Reshaping a nanobody against a bacterial ACT domain protein

The starting design is a 124-residue nanobody whose three binding loops, CDR1 to CDR3, rest against a helix and the neighboring strands of a bacterial ACT domain-containing protein. The structures described here are computed, not measured, so read every effect on binding as a prediction.

Target: MIAEPAAKPRTIVVRYEHAIDALDRVASILRRQRVRAEAFTAVASHDRATVQATIMFDSTDKTAARIVALLGRQVGVLAVEDWTSQTEDEADNGDDDSRL

Starting nanobody: QVQLQESGGGLVQAGGSLRLSCATSTHGRKILMQAWFRQAPGKEREFVAVLNLVDDSTDYANSVKNRFTISRDNAKNTVYLQMNSLKPEDTAVYYCAASTFVGPYYRDPSAYNWGQGTQVTVSS

The predicted pose of the binder on its target:
Amino acid sequence: MIAEPAAKPRTIVVRYEHAIDALDRVASILRRQRVRAEAFTAVASHDRATVQATIMFDSTDKTAARIVALLGRQVGVLAVEDWTSQTEDEADNGDDDSRL
Amino acid sequence: QVQLQESGGGLVQAGGSLRLSCATSTHGRKILMQAWFRQAPGKEREFVAVLNLVDDSTDYANSVKNRFTISRDNAKNTVYLQMNSLKPEDTAVYYCAASTFVGPYYRDPSAYNWGQGTQVTVSS
């Protein structure tokens, strides 16, 4: 038996085509992975052709990777980025700076 | 930004094998997709293979399926293209490509940051 992976805060940014059912399809992935969104902000582009959604949730590394992969295969999704490393590296991990 | 360095190109006889390497580095977000493209003289740059670094899935151009294999090693900063059963039509400059995004348009050259390329020449 190995130790359970710890859940930690995640920030994923998704850009997708501005279709009527696109938001539901993105949110459905979170539900199917049994992840509660702690924040979900979706903003349309200036020309209204695309939407950028910022999604915050807690999960293990494995679940976060699966969500990124599933979002990347979703019809109408143009790009998925994982911003977690940038938002979290300073404070909670005792990162490289604290080791020096 | 993303920095890429290809190596392993050269001259090889038809039917032979060659292994290309691509070392990457970045000053920020992780690279999530790595691909190989190639460009023969007088032709447009064409997709060869992609590795999704998030889930390890791969895809290949039909012309190279079952002959080329994209992979990575434990170092995580190096991606390889194993090219077997090489043919003269495989002659091209091979480019390593990397993206900090995952998305469906991974065959589109505009999705990537680019290396300088390495020449592969397959003689008959």
């Amino acid at each position: 038996m190995i130790a359970e992976p710890a859940a930690k805060p995640r920030t994923i940014v998704v850009r997708y085509e501005h279709a009527i059912d696109a938001l539901d399809r993105v949110a459905s992935i979170l539900r199917r992975q049994r992840v509660r969104a702690e924040a979900f902000t979706a903003v349309a582009s200036h020309d209204r052709a695309t939407v950028q959604a910022t999604i915050m949730f807690d999960s293990t590394d494995k679940t976060a990777a699966r969500i990124v992969a599933l979002l990347g295969r979703q019809v109408g999704v143009l790009a998925v980025e994982d911003w977690t490393s940038q938002t979290e590296d300073e404070a909670d991990n005792g990162d490289d700076d604290s080791r020096l | 930004q993303v920095q890429l360095q290809e190596s392993g190109g050269g001259l090889v006889q038809a039917g032979g094998s060659l292994r290309l390497s691509c070392a990457t580095s970045t000053h920020g977000r992780k690279i999530l997709m790595q691909a190989w493209f190639r460009q023969a003289p007088g032709k447009e740059r064409e997709f060869v293979a992609v590795l999704n670094l998030v889930d390890d899935s791969t895809d290949y151009a039909n012309s190279v399926k079952n002959r080329f294999t994209i992979s990575r090693d434990n170092a995580k900063n190096t991606v390889y293209l194993q090219m077997n059963s090489l043919k003269p039509e495989d002659t091209a400059v091979y480019y390593c490509a990397a993206s900090t995004f995952v998305g469906p348009y991974y065959r589109d050259p505009s999705a990537y940051n680019w290396g300088q390329g390495t020449q592969v020449t397959v003689s008959s």

Numbering runs sequentially along each chain, not by an antibody scheme. The nanobody's CDR1 reaches the target's Glu81 and Trp83 through Arg29. CDR2 puts Val54 and Asp55 on the target's helix, which runs through Ala65 and Arg73. CDR3 follows the target from Val77 to Glu81, using Phe101, Val102, Pro104 and Tyr105. Each round makes substitutions in the nanobody and compares the result with the parent, the best design so far.

Round one puts tyrosine in place of Val54, which packs against the target's Ala65 and Val68, and phenylalanine in place of Val102, whose backbone hydrogen-bonds to that of the target's Val80. The modelled interface deteriorates sharply, and no reliable pose emerges. Either ring may be too bulky for a valine's space.

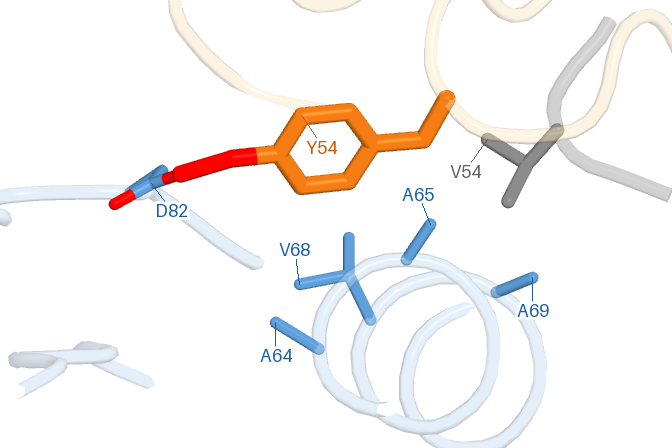
Tyrosine in place of Val54 near the target's Ala65, Val68 and Ala69, with the old side chain gray, the new one orange and target residues blue. Throughout, dashed lines are the polar contacts of just the one model drawn; the description keeps to bonds found in a majority of the models.

Round two tries glutamate in place of Asp55, isoleucine in place of Thr100 and glutamate in place of Pro104. Asp55 forms a salt bridge with the target's Arg73, Thr100 grazes its Val80 and Glu81, and Pro104 lies on its Val77 and Leu78. This variant is expected to be a much weaker binder and has no dependable placement. Putting a charge against that hydrophobic patch is one plausible cost.

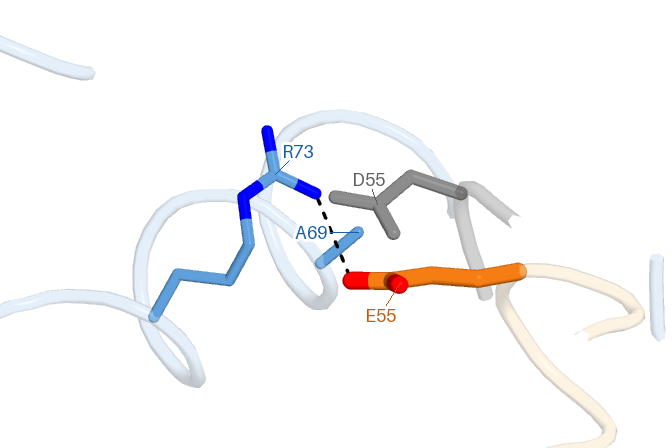
Glutamate in place of Asp55, beside the target's Ala69 and Arg73.

Next come phenylalanine in place of Leu32, which brushes the target's Val80 and Asp82, and leucine in place of Pro104. The pair is predicted to weaken binding greatly, leaving the pose uncertain. Leucine is still hydrophobic, so proline's loop-stiffening ring may be what is missed, though the phenylalanine could equally be responsible.

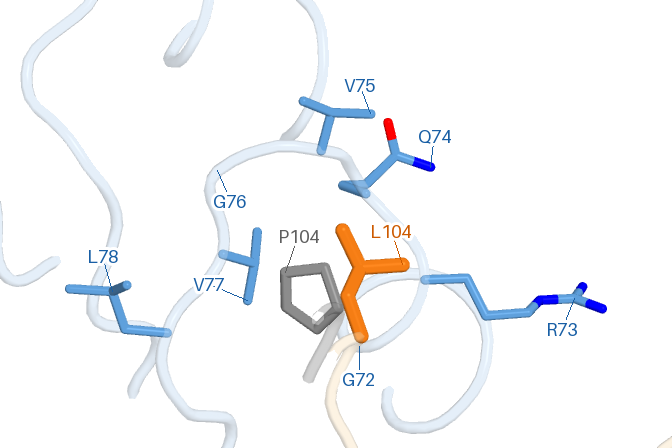
Leucine in place of Pro104, near the target's Val77 and Leu78.

Round four has tryptophan in place of Phe101, which rests on the target's Ala79 and Glu81, and tyrosine in place of Gly103, which skims its Gly72 and Leu78. These are predicted to destabilize the complex severely. With no trustworthy pose to inspect, crowding of CDR3 is only a guess.

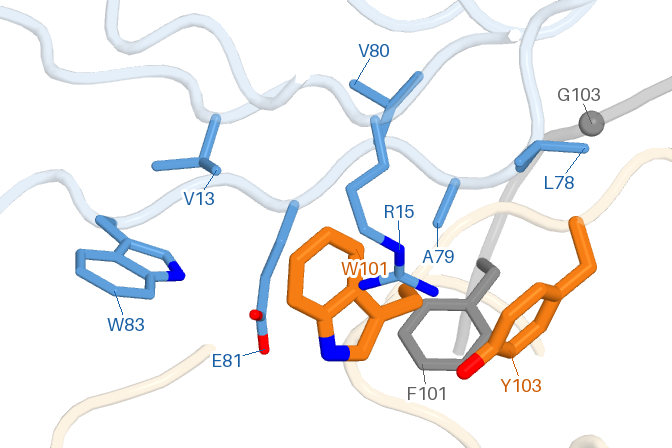
Tryptophan in place of Phe101 and tyrosine in place of Gly103, along the target's Leu78 to Glu81.

Round five touches every loop: tyrosine in place of Arg29, isoleucine in place of Val54 on the helix, and proline in place of Phe101 on the strand. Arg29 makes a salt bridge to the target's Glu81 and leans on its Trp83. The variant is predicted to bind more weakly, without a settled pose. Tyrosine cannot supply the positive charge, and proline may distort CDR3.

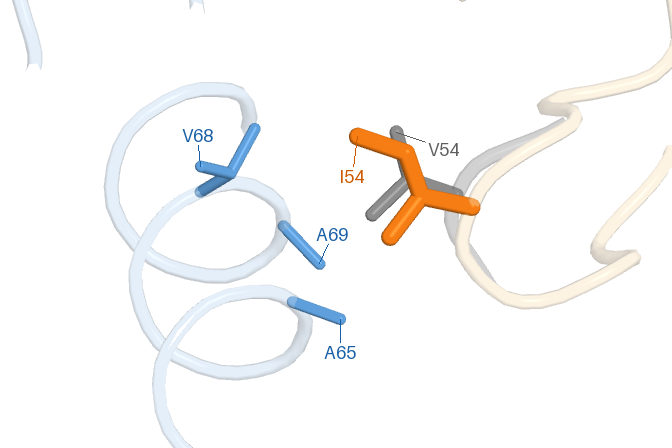
Isoleucine in place of Val54, overlaid on the parent's pose by the target's Ala65, Val68 and Ala69.

Round six tests glutamine in place of Phe101, the residue over the target's Ala79 and Glu81. The modelled interface improves, and this becomes the parent. Gln101 keeps that packing and adds a hydrogen bond to Glu81, while the nanobody's Val102 now packs on the target's Val80. An amide probably suits this spot because it can donate a hydrogen bond to the carboxylate, which a phenyl ring cannot.

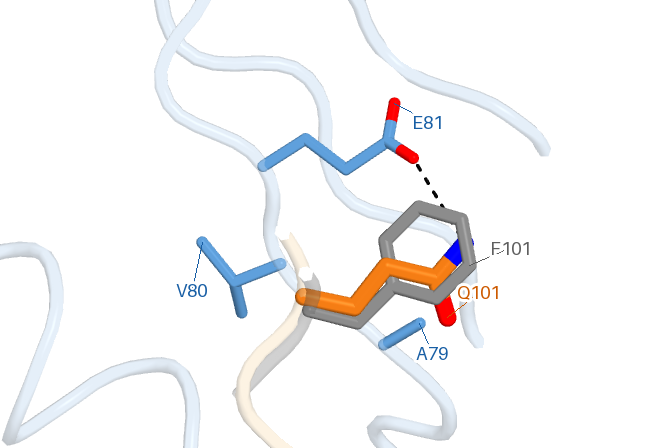
Glutamine in place of Phe101, with the target's Ala79, Val80 and Glu81.

Round seven combines alanine in place of Val54, asparagine in place of Asp55 and alanine in place of Pro104. In this parent, Val54 touches the target's Ala65, Val68 and Ala69, Asp55 pairs with its Arg73, and Pro104 covers its Leu78. A much weaker binder is expected, and its position is unresolved. Losing the charge or the proline could explain that, but nothing separates the three substitutions.

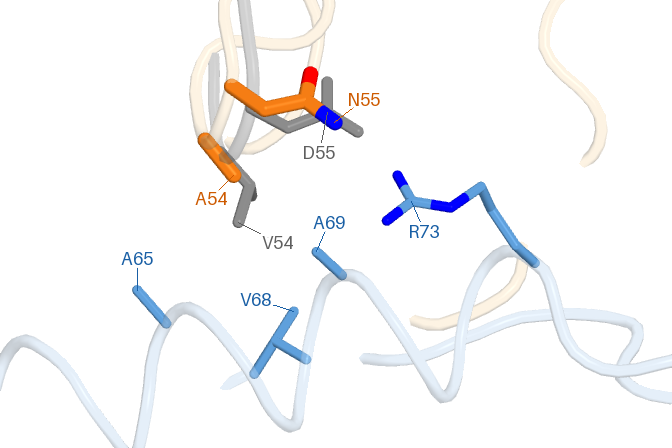
Alanine in place of Val54 and asparagine in place of Asp55, overlaid on the parent's pose near the target's Val68, Ala69 and Arg73.

Round eight places leucine in place of Gln101, the hydrogen-bond partner of the target's Glu81, and asparagine in place of Pro104, over its Leu78. The modelled interface deteriorates badly, with no convincing pose. The swaps put a nonpolar group by an acid and a polar one by a hydrophobe, and either may hurt.

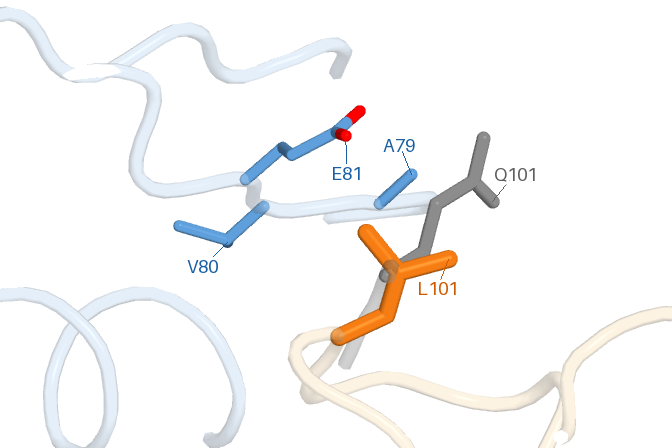
Leucine in place of Gln101, facing the target's Ala79 to Glu81.

Round nine uses histidine in place of Gln101, by the target's Ala79 and Glu81, and tryptophan in place of Tyr105, which packs on its Leu78. The variant is predicted to bind far more weakly and cannot be placed reliably. Histidine can donate a hydrogen bond but may lack glutamine's reach, or the tryptophan may not fit.

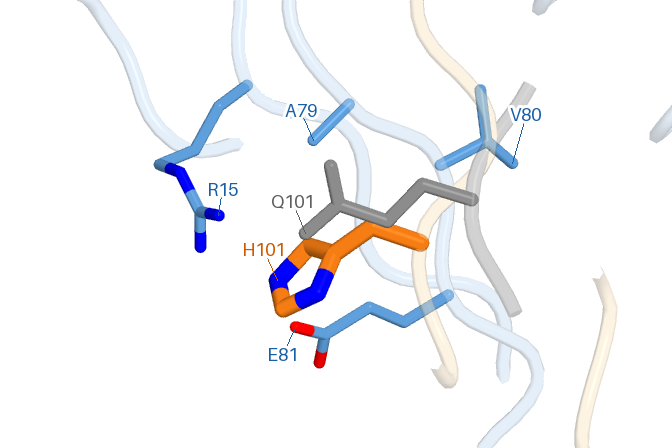
Histidine in place of Gln101, near the target's Arg15, Ala79 and Glu81.

In round ten the substitutions are valine in place of Arg29, glutamate in place of Asp55 and lysine in place of Val102. The old residues engage the target's Glu81 and Trp83, its Arg73, and its Val80, respectively. Together they are predicted to destabilize the complex greatly, and no clear pose remains. Likely costs include removing one salt bridge and bringing a charge into nonpolar surroundings.

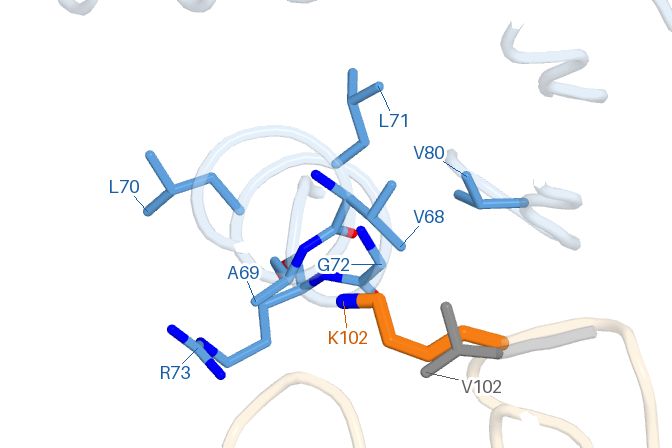
Lysine in place of Val102, overlaid on the parent's pose among the target's Val68, Gly72 and Val80.

Round eleven pairs lysine in place of Arg29, which contacts the target's Glu81 and Trp83, with isoleucine in place of Thr100, lightly touching its Val80 to Asp82. This is predicted to strengthen binding, and both are carried forward. Lys29 still lies on Trp83 but loses the salt bridge, Ile100 packs on Glu81, and the nanobody's Lys30 and Leu32 settle against the target's Asp82. The wider packing may outweigh the lost charge pair, though neither substitution can be credited alone.

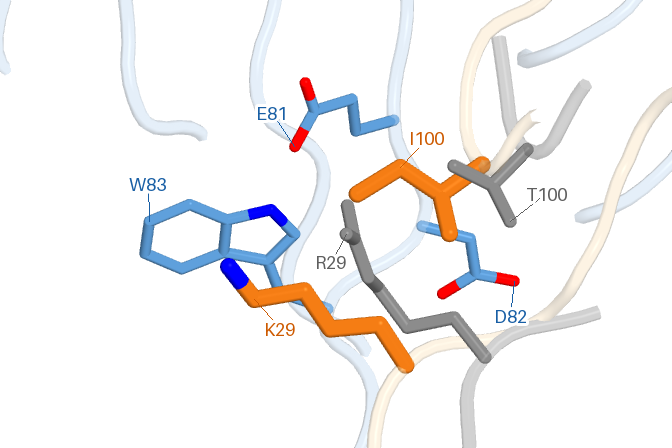
Lysine in place of Arg29 and isoleucine in place of Thr100, beside the target's Glu81, Asp82 and Trp83.

Round twelve tries arginine in place of Ser57, a CDR2 residue just within reach of the target's Arg73. The modelled interface deteriorates steeply and the pose becomes unreliable. The new arginine may repel Arg73 or compete with it for the nanobody's Asp55.

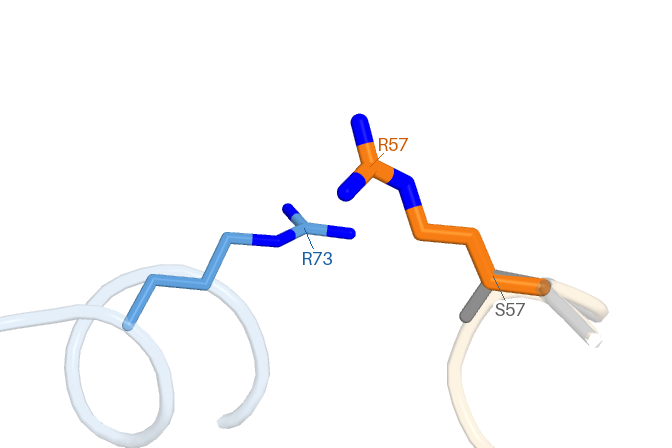
Arginine in place of Ser57, overlaid on the parent's pose near the target's Arg73.

Round thirteen brings serine in place of Gly28, aspartate in place of Leu32 and proline in place of Gly103. Gly28 makes a backbone hydrogen bond to the target's Gln86, Leu32 packs on its Glu81 and Asp82, and Gly103 passes close to its Gly72 and Leu78. The result is expected to be a far weaker binder, with no firm pose. Aspartate would face like charges, and replacing glycines may strain the loops.

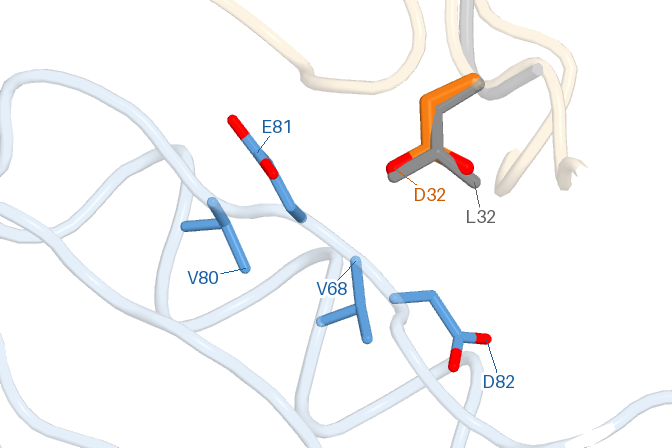
Aspartate in place of Leu32, overlaid on the parent's pose near the target's Val68, Glu81 and Asp82.

Round fourteen isolates leucine in place of Gln101, which packs on the target's Ala79 and hydrogen-bonds to its Glu81. This alone is predicted to weaken binding drastically, and no credible pose is found. Leucine is similar in size, so the missing amide probably matters. Yet the starting phenylalanine held a pose without one, suggesting that shape counts too.

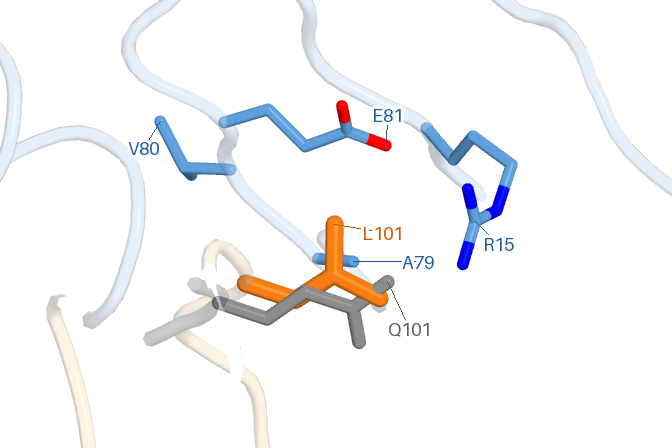
Leucine in place of Gln101, with the target's Arg15, Ala79 and Glu81.

Round fifteen has arginine in place of Gly28, serine in place of Asp55 and serine in place of Gly103. The old residues bond to the target's Gln86, pair with its Arg73 and skim its Gly72 and Leu78, respectively. The variant is predicted to bind much more weakly, its placement in doubt. Serine's inability to form the salt bridge is one candidate cause.

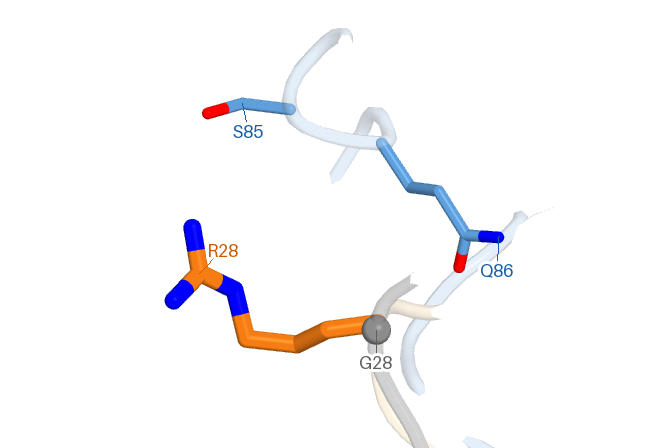
Arginine in place of Gly28, overlaid on the parent's pose by the target's Ser85 and Gln86.

Round sixteen takes only arginine in place of Gly28, whose backbone bonds to the target's Gln86. The modelled interface deteriorates, though less than in the previous round. Arg28 merely grazes Gln86 and the hydrogen bond is gone, perhaps because it needed glycine's backbone freedom. The serines therefore probably added to the earlier loss.

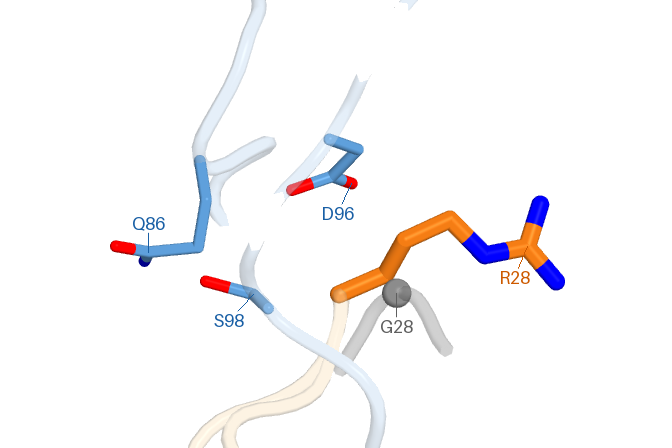
Arginine in place of Gly28, with the target's Gln86, Asp96 and Ser98.

Round seventeen combines alanine in place of Val54 on the target's helix, threonine in place of Ile100 against its Glu81, and leucine in place of Val102 at its Val80. The combination is predicted to stabilize the complex and becomes the parent.

The pose shifts. Ala54 packs on the target's Val68 and Ala69, and the restored Thr100 makes only slight contact. Leu102 keeps the backbone bond to Val80 while reaching the target's Val68 and Gly72. In CDR1, Lys29 gains a salt bridge to the target's Glu81, Lys30 a backbone hydrogen bond to its Asp82, and Leu32 contact with its Val68. A smaller residue at 54 and a longer one at 102 may let the nanobody reseat on the helix, but their contributions are not separated. Alanine also appeared in round seven, a reminder that a losing combination does not condemn each member.

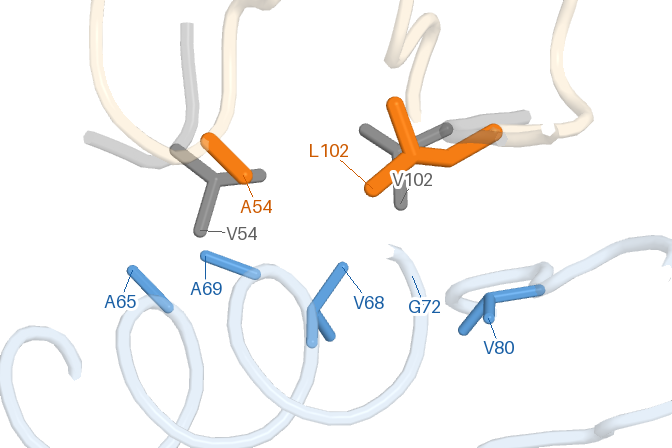
Leucine in place of Val102 and alanine in place of Val54, around the target's Val68, Ala69, Gly72 and Val80.

Round eighteen introduces aspartate in place of Lys30, glutamate in place of Ile31 and leucine in place of Thr100. Lys30 forms a salt bridge with the target's Asp82, although it also lies near its Arg10. Ile31 has no lasting contact, and Thr100 brushes the target's strand. A far weaker binder is expected, with no reliable pose. The added acids probably suit the target's Glu81 and Asp82 poorly.

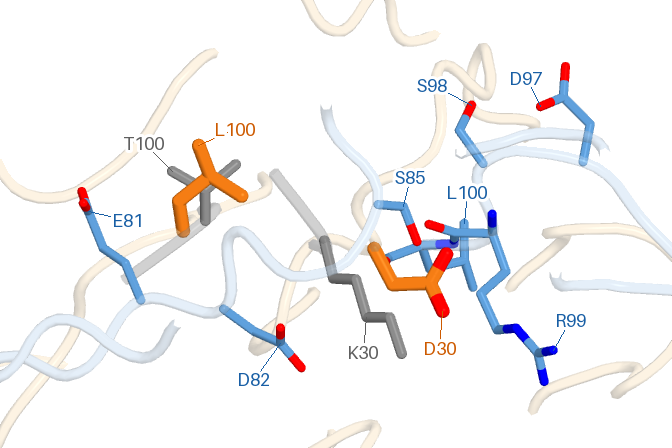
Aspartate in place of Lys30 and leucine in place of Thr100, overlaid on the parent's pose near the target's Glu81 and Asp82.

Round nineteen tries threonine in place of Asp55, partner of the target's Arg73, and proline in place of Leu102, backbone-bonded to its Val80. The pair is predicted to destabilize the complex heavily, leaving the pose undetermined. Threonine has no charge and proline no backbone NH, so both interactions could be lost.

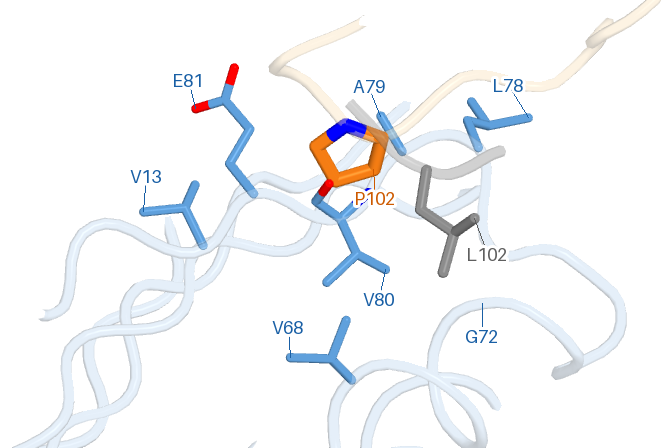
Proline in place of Leu102, overlaid on the parent's pose near the target's Val68, Gly72 and Val80.

The best design overall comes from round seventeen, and differs from the start by Lys29, Ala54, Gln101 and Leu102. It is predicted to bind far more tightly than the starting nanobody, though confidence in its modelled interface is only moderate.

Final nanobody: QVQLQESGGGLVQAGGSLRLSCATSTHGKKILMQAWFRQAPGKEREFVAVLNLADDSTDYANSVKNRFTISRDNAKNTVYLQMNSLKPEDTAVYYCAASTQLGPYYRDPSAYNWGQGTQVTVSS

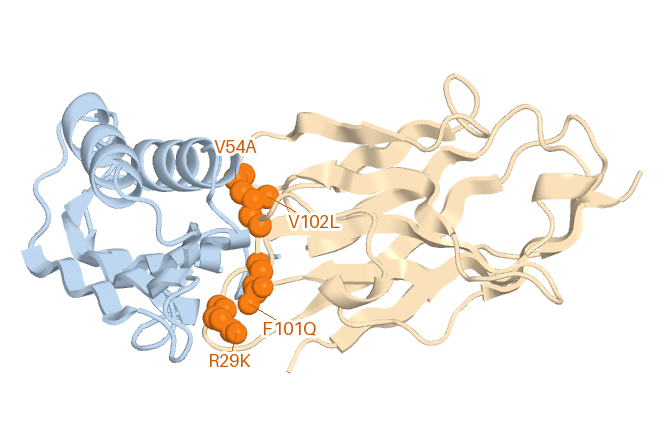
The final complex, with the target pale blue, the nanobody pale orange and side chains that differ from the start as orange spheres.

Along the target's acidic strand, the predictions favor a binder with glutamine at 101 to hydrogen-bond to Glu81, and lysines at 29 and 30 to pair with Glu81 and Asp82. Across its helix they favor modest hydrophobic side chains: leucine at 32, alanine at 54 and leucine at 102, the last also pairing its backbone with the target's Val80. The binder's Asp55 meets the target's Arg73 and its Pro104 covers Leu78. Every variant replacing either fared worse, although always with other substitutions present.

The clearest things to avoid in the binder, each tested alone, are leucine at 101 and arginine at 57 or 28. Less directly, the predictions discourage acids in CDR1, aromatic rings at 54 or 102, and replacing Gly103.